# Redesigning a nanobody against an AraC family regulator

The target is an AraC family transcriptional regulator from Balneola sp., possibly just one domain of the full protein. The site is largely helical, with charged and polar side chains interspersed among hydrophobic ones. The binder is a nanobody of 113 residues.

Target sequence: MHKIENAVDILGEHITRVTTVAEWAELMGYSSADYFSKKVKTHYGCSPKEIYIQQKIKKIKECLRTSPDDIYYCIARELGFANDTALYKFVNRHTGMCIGSLKRESEKGV

Starting nanobody: DVQLVESGGGLVQPGGSLRLSCAASESIFSFYILAWYRQGPGEQRELVAVISSGGNTHYADSVKGRFTISRDNAKNMVYLLMSNLRPEDTAVYYCNRLGLDPWGQGTQVTVSS

Folding the sequences together gives this model.
Amino acid sequence: MHKIENAVDILGEHITRVTTVAEWAELMGYSSADYFSKKVKTHYGCSPKEIYIQQKIKKIKECLRTSPDDIYYCIARELGFANDTALYKFVNRHTGMCIGSLKRESEKGV
Amino acid sequence: DVQLVESGGGLVQPGGSLRLSCAASESIFSFYILAWYRQGPGEQRELVAVISSGGNTHYADSVKGRFTISRDNAKNMVYLLMSNLRPEDTAVYYCNRLGLDPWGQGTQVTVSS
């Protein structure tokens, strides 16, 4: 069982495959997703979903920055989205940006 | 990725106050979870304060009531207001997106009489 302070790092290492809080809890060695969620909230002060969204957007930005072209379908598949439309909707919902704008933002921090 | 640069550290006497600042190299989005960590000599980094995507704040027990985290997304800034400082608050303080790489160089806070 991993320490709760490592939860965010462990999620980041598996972000392409983890899609539920239960899967994240299992990686951490917890048998109960509800108990795990409470531990996350007590330690970090925010919900597992909030953390998941931040990690997913970080990974999306990384993939966008390193991609040579507009290969959004490939990025969507690698990150567990059904298609590029699902990726576009996720990005817009959680950042308020279109994917092209997010790609430009990802390139500023290099 | 966003670069976060800490400043505002220094030497203060016990009971003193200090405001740490953190400048982001790009836009701070509302979904960012922003945090201050600290690391004392020979110790692991520890989480000190969090401001969530919804604006809710959370503090380690050792600093509750004395420290205040805030964010100004329009100015790309994160702050940590530290009051009633104690020698045990001596550490390098880091601004970070909840444990994500990269880490800045941090800013030294020393509380000594």

Every structure and outcome here comes from computation, and none has been measured. Residues are numbered sequentially along each chain, without an antibody numbering scheme.

At the start, the nanobody's CDR1 reaches from the target's Cys46 and Gln54 across to Lys61 and Glu105. CDR2 meets the target between Thr42 and Glu50, while CDR3 lies against its Val8, Ile51 and Lys58. Each round changes the best design so far and is compared with it.

## Round 1: valine 50 to isoleucine

Changing valine 50 to isoleucine in CDR2 makes predicted binding much weaker. The valine only grazes the target's Tyr44, and with isoleucine the complex has no reliable modelled arrangement. There may be no room for an extra methylene, though so slight a contact does not explain the loss. Valine stays.

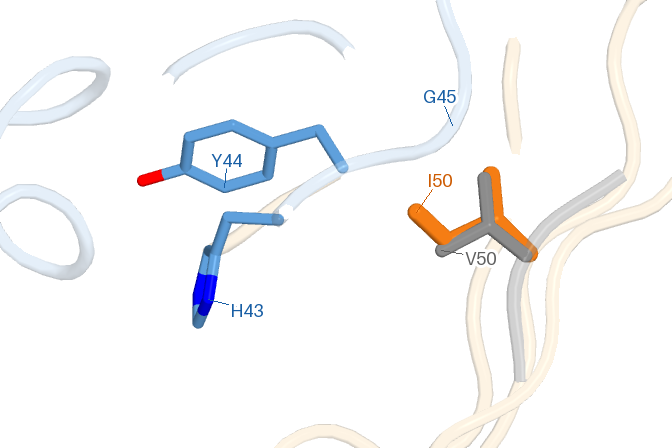
Valine 50 to isoleucine, laid onto the earlier pose near the target's His43, Tyr44 and Gly45, with the old side chain gray, the new one orange and target residues blue. Throughout, dashed lines are the polar contacts of just the one model drawn; the text counts only contacts that most of the models share.

## Round 2: glycine 99 to aspartate

With glycine 99 changed to aspartate in CDR3, predicted affinity rises. Glycine hardly reaches the target's Asp9, whereas aspartate rests against its Val8, despite bringing a negative charge close to Asp9.

CDR1 shifts too. Its Ser27 gains hydrogen bonding to the target's Glu105 and its Ile28 meets Thr95, while its Phe29 leaves Met97 and Glu105 and its Phe31 leaves Ile57. The benefit may come from this wider resettling as much as from the new side chain. Asp99 is carried forward.

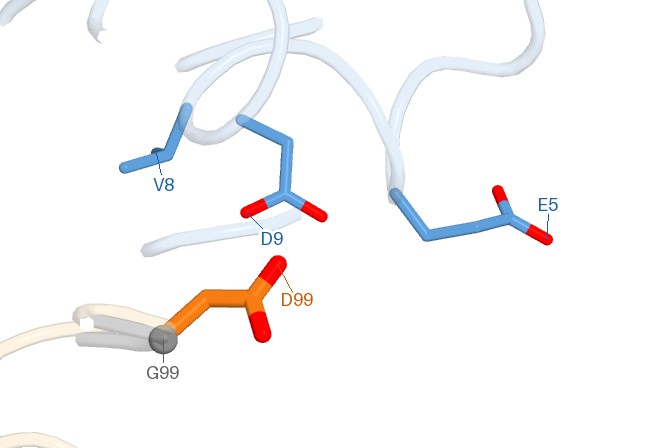
Glycine 99 to aspartate beside the target's Glu5, Val8 and Asp9.

## Round 3: valine 50 to isoleucine, aspartate 99 to threonine

Pairing valine 50 to isoleucine with aspartate 99 to threonine sends predicted affinity sharply down. Threonine removes the like charge near the target's Asp9, but the nanobody cannot be placed with confidence. Ile50 did similar damage alone, so this says little about threonine. Both changes are dropped.

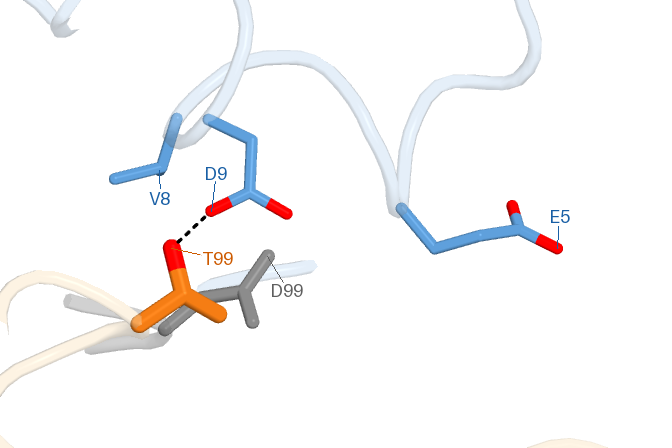
Aspartate 99 to threonine near the target's Glu5, Val8 and Asp9.

## Round 4: serine 27 to isoleucine

Predicted binding is weaker when CDR1's serine 27 becomes isoleucine. Serine hydrogen-bonds to the target's Glu105 through both backbone and side chain. Isoleucine lies against Met97 and Glu105 without those bonds, and hydrophobic contact seems a poor substitute beside a carboxylate. Serine stays.

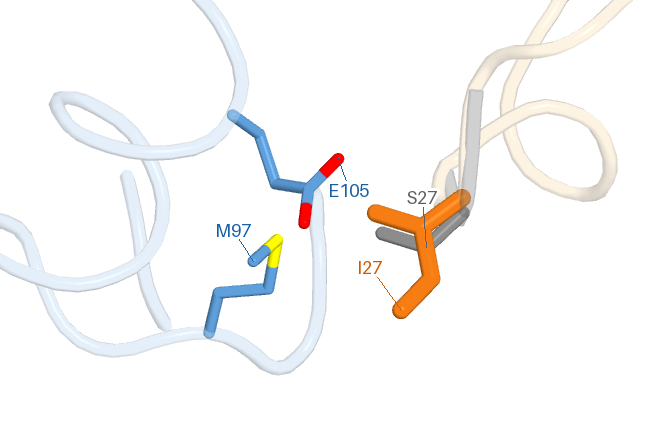
Serine 27 to isoleucine with the target's Met97 and Glu105.

## Round 5: phenylalanine 31 to serine

Swapping phenylalanine 31 to serine in CDR1 brings a large fall in predicted affinity. The ring had rested on the target's His94 and Thr95, and the serine variant has no dependable pose. A polar side chain may suit this spot poorly, but there are no new contacts to test that idea against. The change is discarded.

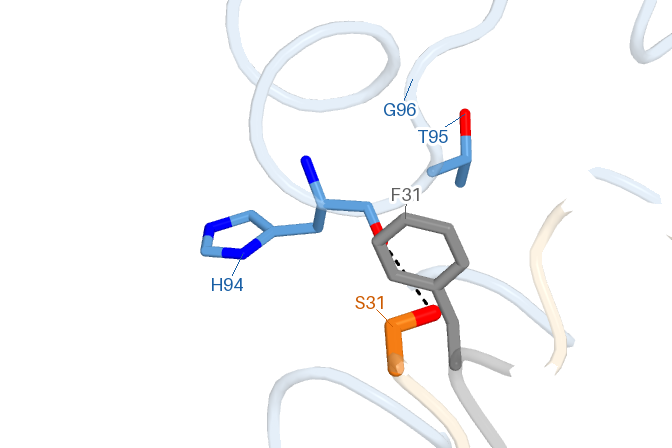
Phenylalanine 31 to serine near the target's His94, Thr95 and Gly96.

## Round 6: serine 27 to histidine, isoleucine 28 to threonine

Two CDR1 changes, serine 27 to histidine and isoleucine 28 to threonine, together weaken predicted binding. Histidine keeps the backbone bond to the target's Glu105 but loses the side-chain one. Where isoleucine touched the target's Thr95 and Met97, threonine touches Met97 and Glu105.

The nanobody's Asp1 gains a backbone hydrogen bond with the target's Gly109, evidently too little to compensate. The blame cannot be divided between the changes, and neither is kept.

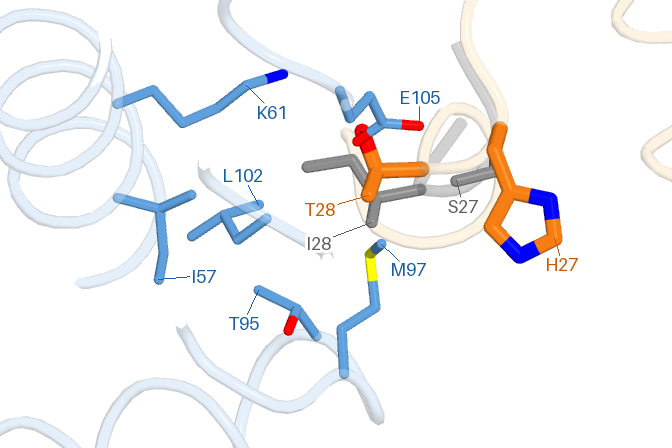
Serine 27 to histidine and isoleucine 28 to threonine, with target residues including Thr95, Met97 and Glu105.

## Round 7: tyrosine 32 to isoleucine

Predicted affinity falls on changing tyrosine 32 to isoleucine in CDR1. Tyrosine hydrogen-bonds to the target's Lys61, while the shorter, nonpolar isoleucine only brushes Gln54. The nanobody's Leu98 also loses touch with the target's Tyr44. Tyrosine's reach and hydroxyl probably both matter, and it stays.

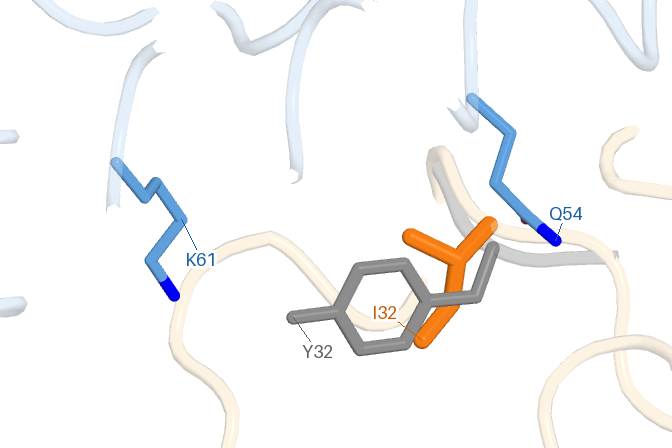
Tyrosine 32 to isoleucine with the target's Gln54 and Lys61.

## Round 8: phenylalanine 31 to arginine, leucine 98 to methionine

Combining phenylalanine 31 to arginine with leucine 98 to methionine leaves predicted binding far weaker. Phenylalanine lay against the target's His94 and Thr95, and leucine, in CDR3, against its Tyr44 and Ile51. No trustworthy pose emerges for the variant. Either the new charge or the more flexible methionine could be responsible, and both are dropped.

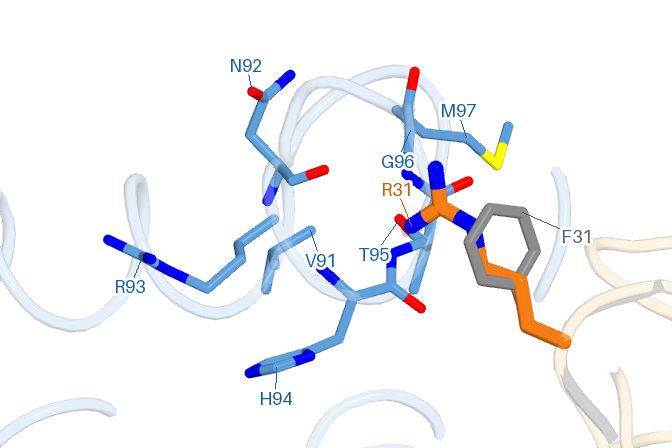
Phenylalanine 31 to arginine, laid onto the earlier pose beside the target's Val91 through Met97.

## Round 9: phenylalanine 31 to alanine, leucine 100 to serine

Phenylalanine 31 to alanine, together with leucine 100 to serine, makes predicted binding stronger. Alanine gives up the ring's packing and only skims the target's Gln54 and His94. In CDR3, leucine had leaned on the target's Gln55 and Lys58, and serine now hydrogen-bonds to Gln55, a plausible match for this polar patch.

The ring at 31 is therefore dispensable in this combination, and small size alone may not explain round 5. Both changes are carried forward, with their separate contributions unresolved.

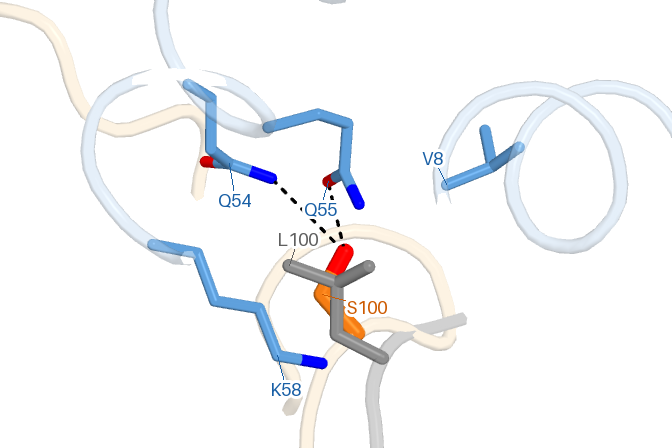
Leucine 100 to serine among the target's Val8, Gln54, Gln55 and Lys58.

## Round 10: glutamate 26 to serine, serine 53 to lysine

Predicted affinity holds about level with glutamate 26 to serine and serine 53 to lysine. In CDR1, position 26 trades a salt bridge with the target's Lys61 for a hydrogen bond to Glu105, shedding a like-charge pairing with that glutamate. In CDR2, position 53 loses its hydrogen bond to the target's Glu50, and the lysine merely grazes His94. Gains and losses may cancel. Neither change is adopted.

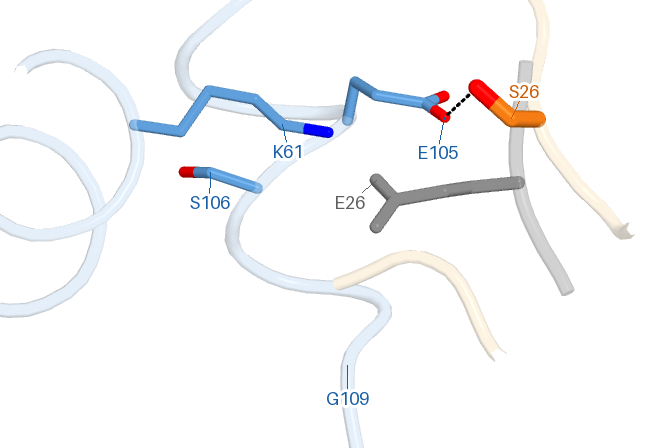
Glutamate 26 to serine near the target's Lys61, Glu105, Ser106 and Gly109.

## Round 11: serine 100 to leucine

Returning serine 100 to leucine lowers predicted affinity. Contact with the target's Lys58 replaces the hydrogen bond to Gln55, and the nanobody's His58 loses its bond to the target's Thr42 backbone. A new salt bridge from the nanobody's Asp1 to the target's Lys61 does not make up the difference.

This isolates part of round 9: with Ala31 present, serine is favored over leucine, probably because it can hydrogen-bond. Serine stays.

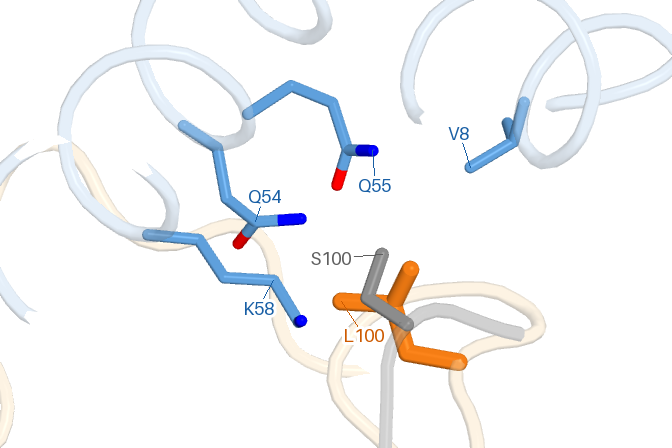
Serine 100 to leucine among the target's Val8, Gln54, Gln55 and Lys58.

## Round 12: leucine 98 to glycine

Cutting leucine 98 to glycine makes predicted binding much weaker. Leucine sits against the target's Tyr44 and Ile51, and without it the docking becomes uncertain. Glycine removes hydrophobic contact and can loosen CDR3, either of which could account for the loss. Leucine stays.

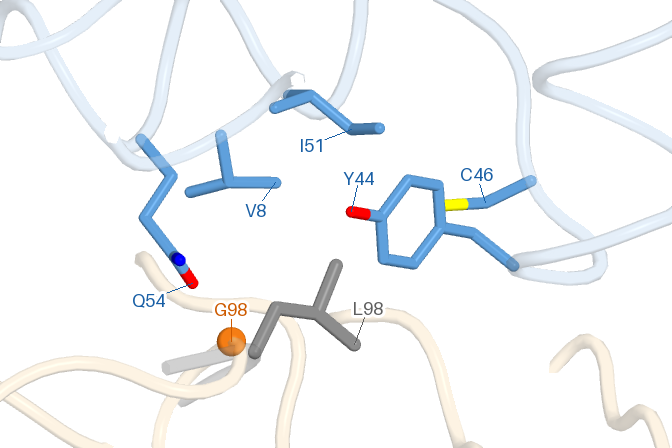
Leucine 98 to glycine, laid onto the earlier pose near the target's Val8, Tyr44, Cys46, Ile51 and Gln54.

## Round 13: aspartate 101 to serine

Changing aspartate 101 to serine in CDR3 leaves predicted binding about the same. Aspartate has no consistent contact, while serine hydrogen-bonds to the target's Lys58. The nanobody's Asp99 also gains a salt bridge to Lys58, and its Ser100 bonds to the target's Asp9. These additions bring no clear benefit, perhaps because exposed polar groups are already well served by water. Aspartate stays.

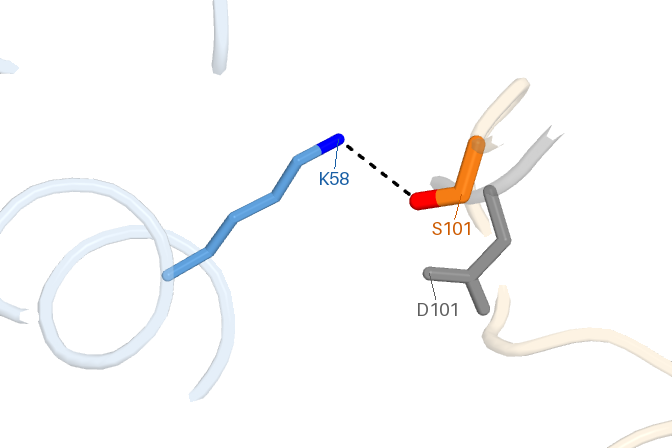
Aspartate 101 to serine beside the target's Lys58.

## Round 14: tyrosine 32 to phenylalanine, isoleucine 33 to proline

Predicted affinity drops steeply with tyrosine 32 to phenylalanine and isoleucine 33 to proline. Lacking the hydroxyl, phenylalanine loses the bond to the target's Lys61 and settles against Gln54 and Ile57. Proline retains isoleucine's contacts with the target's Cys46, Glu50 and Gln54, including the backbone bond, but misses Ile51.

The nanobody's Leu98 also pulls away from the target's Tyr44 and Ile51, suggesting that the disturbance spreads to CDR3. Either change could be the cause, and neither is kept.

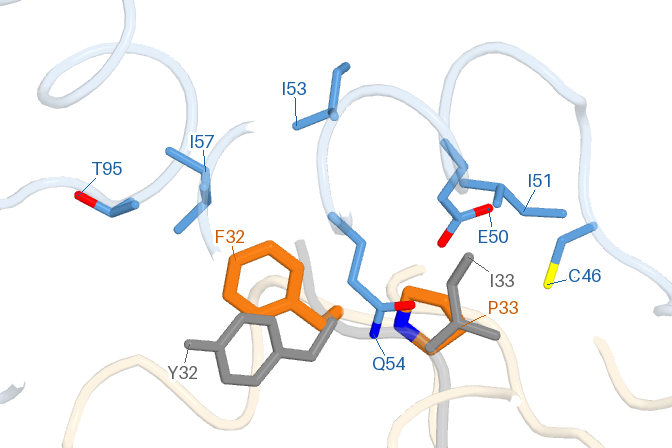
Tyrosine 32 to phenylalanine and isoleucine 33 to proline, with target residues including Cys46, Glu50, Ile51, Gln54 and Ile57.

## Round 15: serine 52 to arginine

When serine 52 becomes arginine in CDR2, predicted binding is stronger. Serine scarcely reaches the target's Cys46 and Glu50. Arginine lies along Cys46 and forms a salt bridge with Glu50, so its length and positive charge both appear useful.

Elsewhere, the nanobody's Asp1 gains a salt bridge with the target's Lys61, and its Ile33 loses contact with Ile51. Arg52 is carried forward.

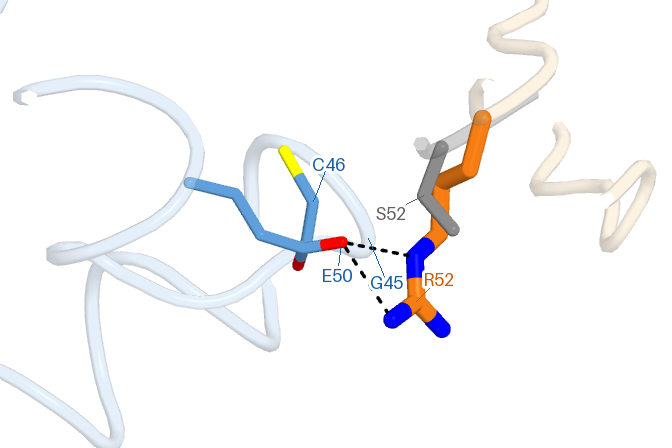
Serine 52 to arginine with the target's Gly45, Cys46 and Glu50.

## Round 16: serine 27 to aspartate

Serine 27 to aspartate causes a fall in predicted affinity. Aspartate keeps the backbone bond to the target's Glu105, touches Met97 and forms a salt bridge with Lys108. However, it replaces serine's side-chain bond to Glu105 with a like charge, and the nanobody's Glu26 now sits near that glutamate too. Repulsion probably adds to the cost of the lost bond.

The nanobody's Asp1 also loses contacts with the target's Lys58 and Val110, as does its Arg97 with Gln54. Serine stays.

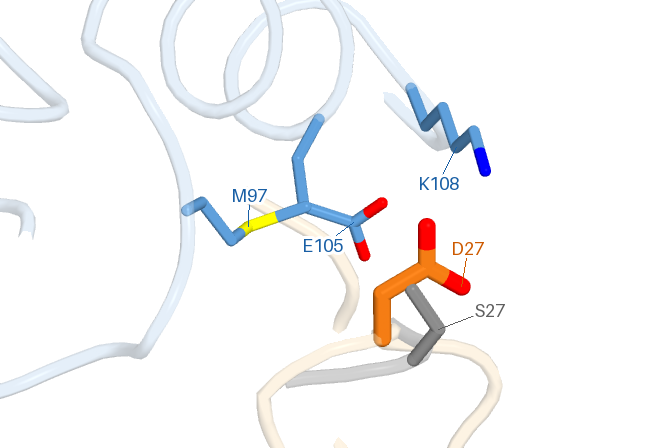
Serine 27 to aspartate near the target's Met97, Glu105 and Lys108.

## Round 17: tyrosine 32 to methionine

With tyrosine 32 changed to methionine, predicted binding weakens. Methionine loses the hydrogen bond to the target's Lys61 and makes only glancing contact with Gln54. The same Asp1 and Arg97 contacts disappear from the nanobody as in round 16. Every replacement tried at 32 lacks the Lys61 bond, which points to the hydroxyl's importance. Tyrosine stays.

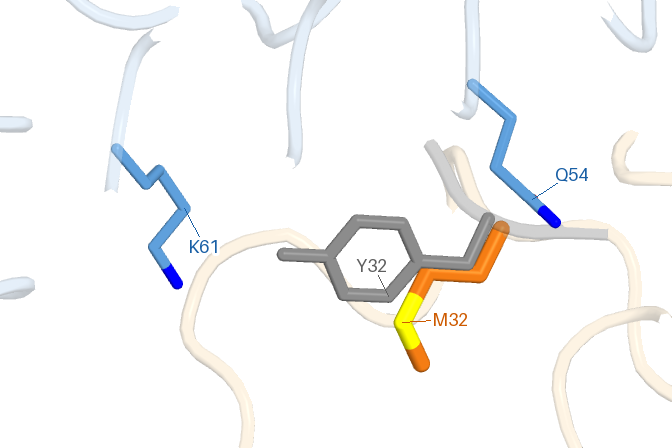
Tyrosine 32 to methionine with the target's Gln54 and Lys61.

## Round 18: serine 27 to histidine

On its own, serine 27 to histidine makes predicted binding far weaker. Only the backbone bond to the target's Glu105 survives, and the nanobody's Asp1 loses its contacts with the target's Lys58, Lys61 and Val110. The bulkier ring may disturb the neighboring N-terminus. Like isoleucine and aspartate, histidine fails to reproduce serine's side-chain bond, and it is dropped.

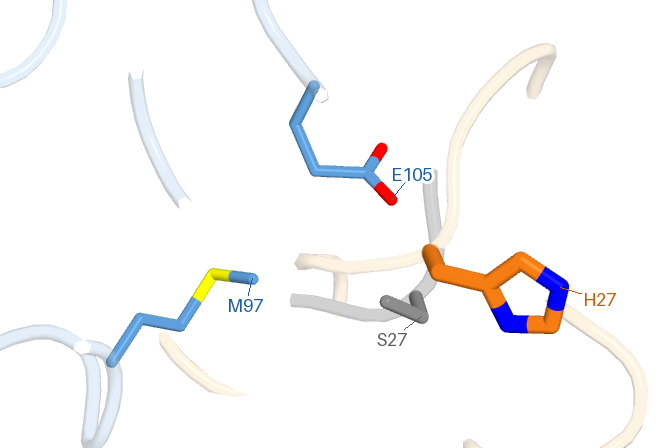
Serine 27 to histidine with the target's Met97 and Glu105.

## The final design

The best design overall comes from round 15, and its predicted binding is much stronger than the starting nanobody's. It carries phenylalanine 31 to alanine, serine 52 to arginine, glycine 99 to aspartate and leucine 100 to serine.

Final nanobody: DVQLVESGGGLVQPGGSLRLSCAASESIFSAYILAWYRQGPGEQRELVAVIRSGGNTHYADSVKGRFTISRDNAKNMVYLLMSNLRPEDTAVYYCNRLDSDPWGQGTQVTVSS

The interface is modelled with confidence. Some CDR3 partners have shifted along the way: the nanobody's Asp99 now hydrogen-bonds to the target's Tyr44, and its Ser100 to the target's Lys58.

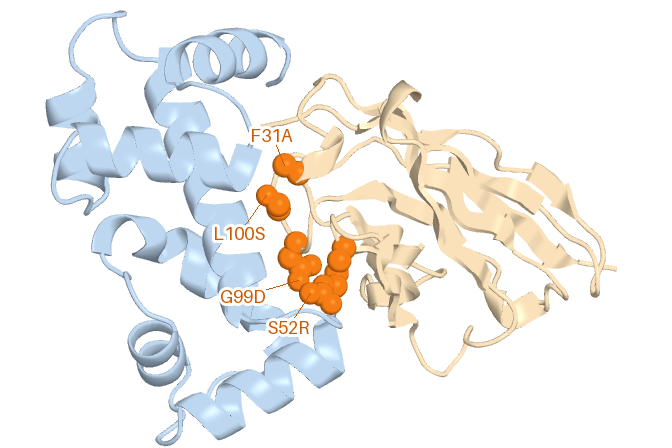
The final complex, with the target pale blue, the nanobody pale orange and the side chains that differ from the start as orange spheres.

## What this target wants from a binder

In CDR1, the predictions favor precise hydrogen bonding: a small hydroxyl at 27 for the target's Glu105, and tyrosine at 32 for its Lys61. In CDR2, they favor a long, positive arginine at 52 to reach the target's Glu50. In CDR3, they favor hydrophobic leucine at 98 against the target's Ile51, aspartate over glycine at 99 beside its Val8, and small, polar serine at 100 near its Gln55 and Lys58.

The nanobody's Ile33, Leu47 and His58 also carry the modelled interface, covering the target's Thr42 to Cys46, Glu50 and Gln54, though none was changed alone. Alanine is accommodated at 31 alongside Ser100.

The predictions argue against isoleucine at 50, serine at 31, glycine at 98, bulk or negative charge at 27, and nonpolar replacements at 32. Extra polar contacts do not automatically raise predicted affinity, so each is best weighed against the contacts it displaces.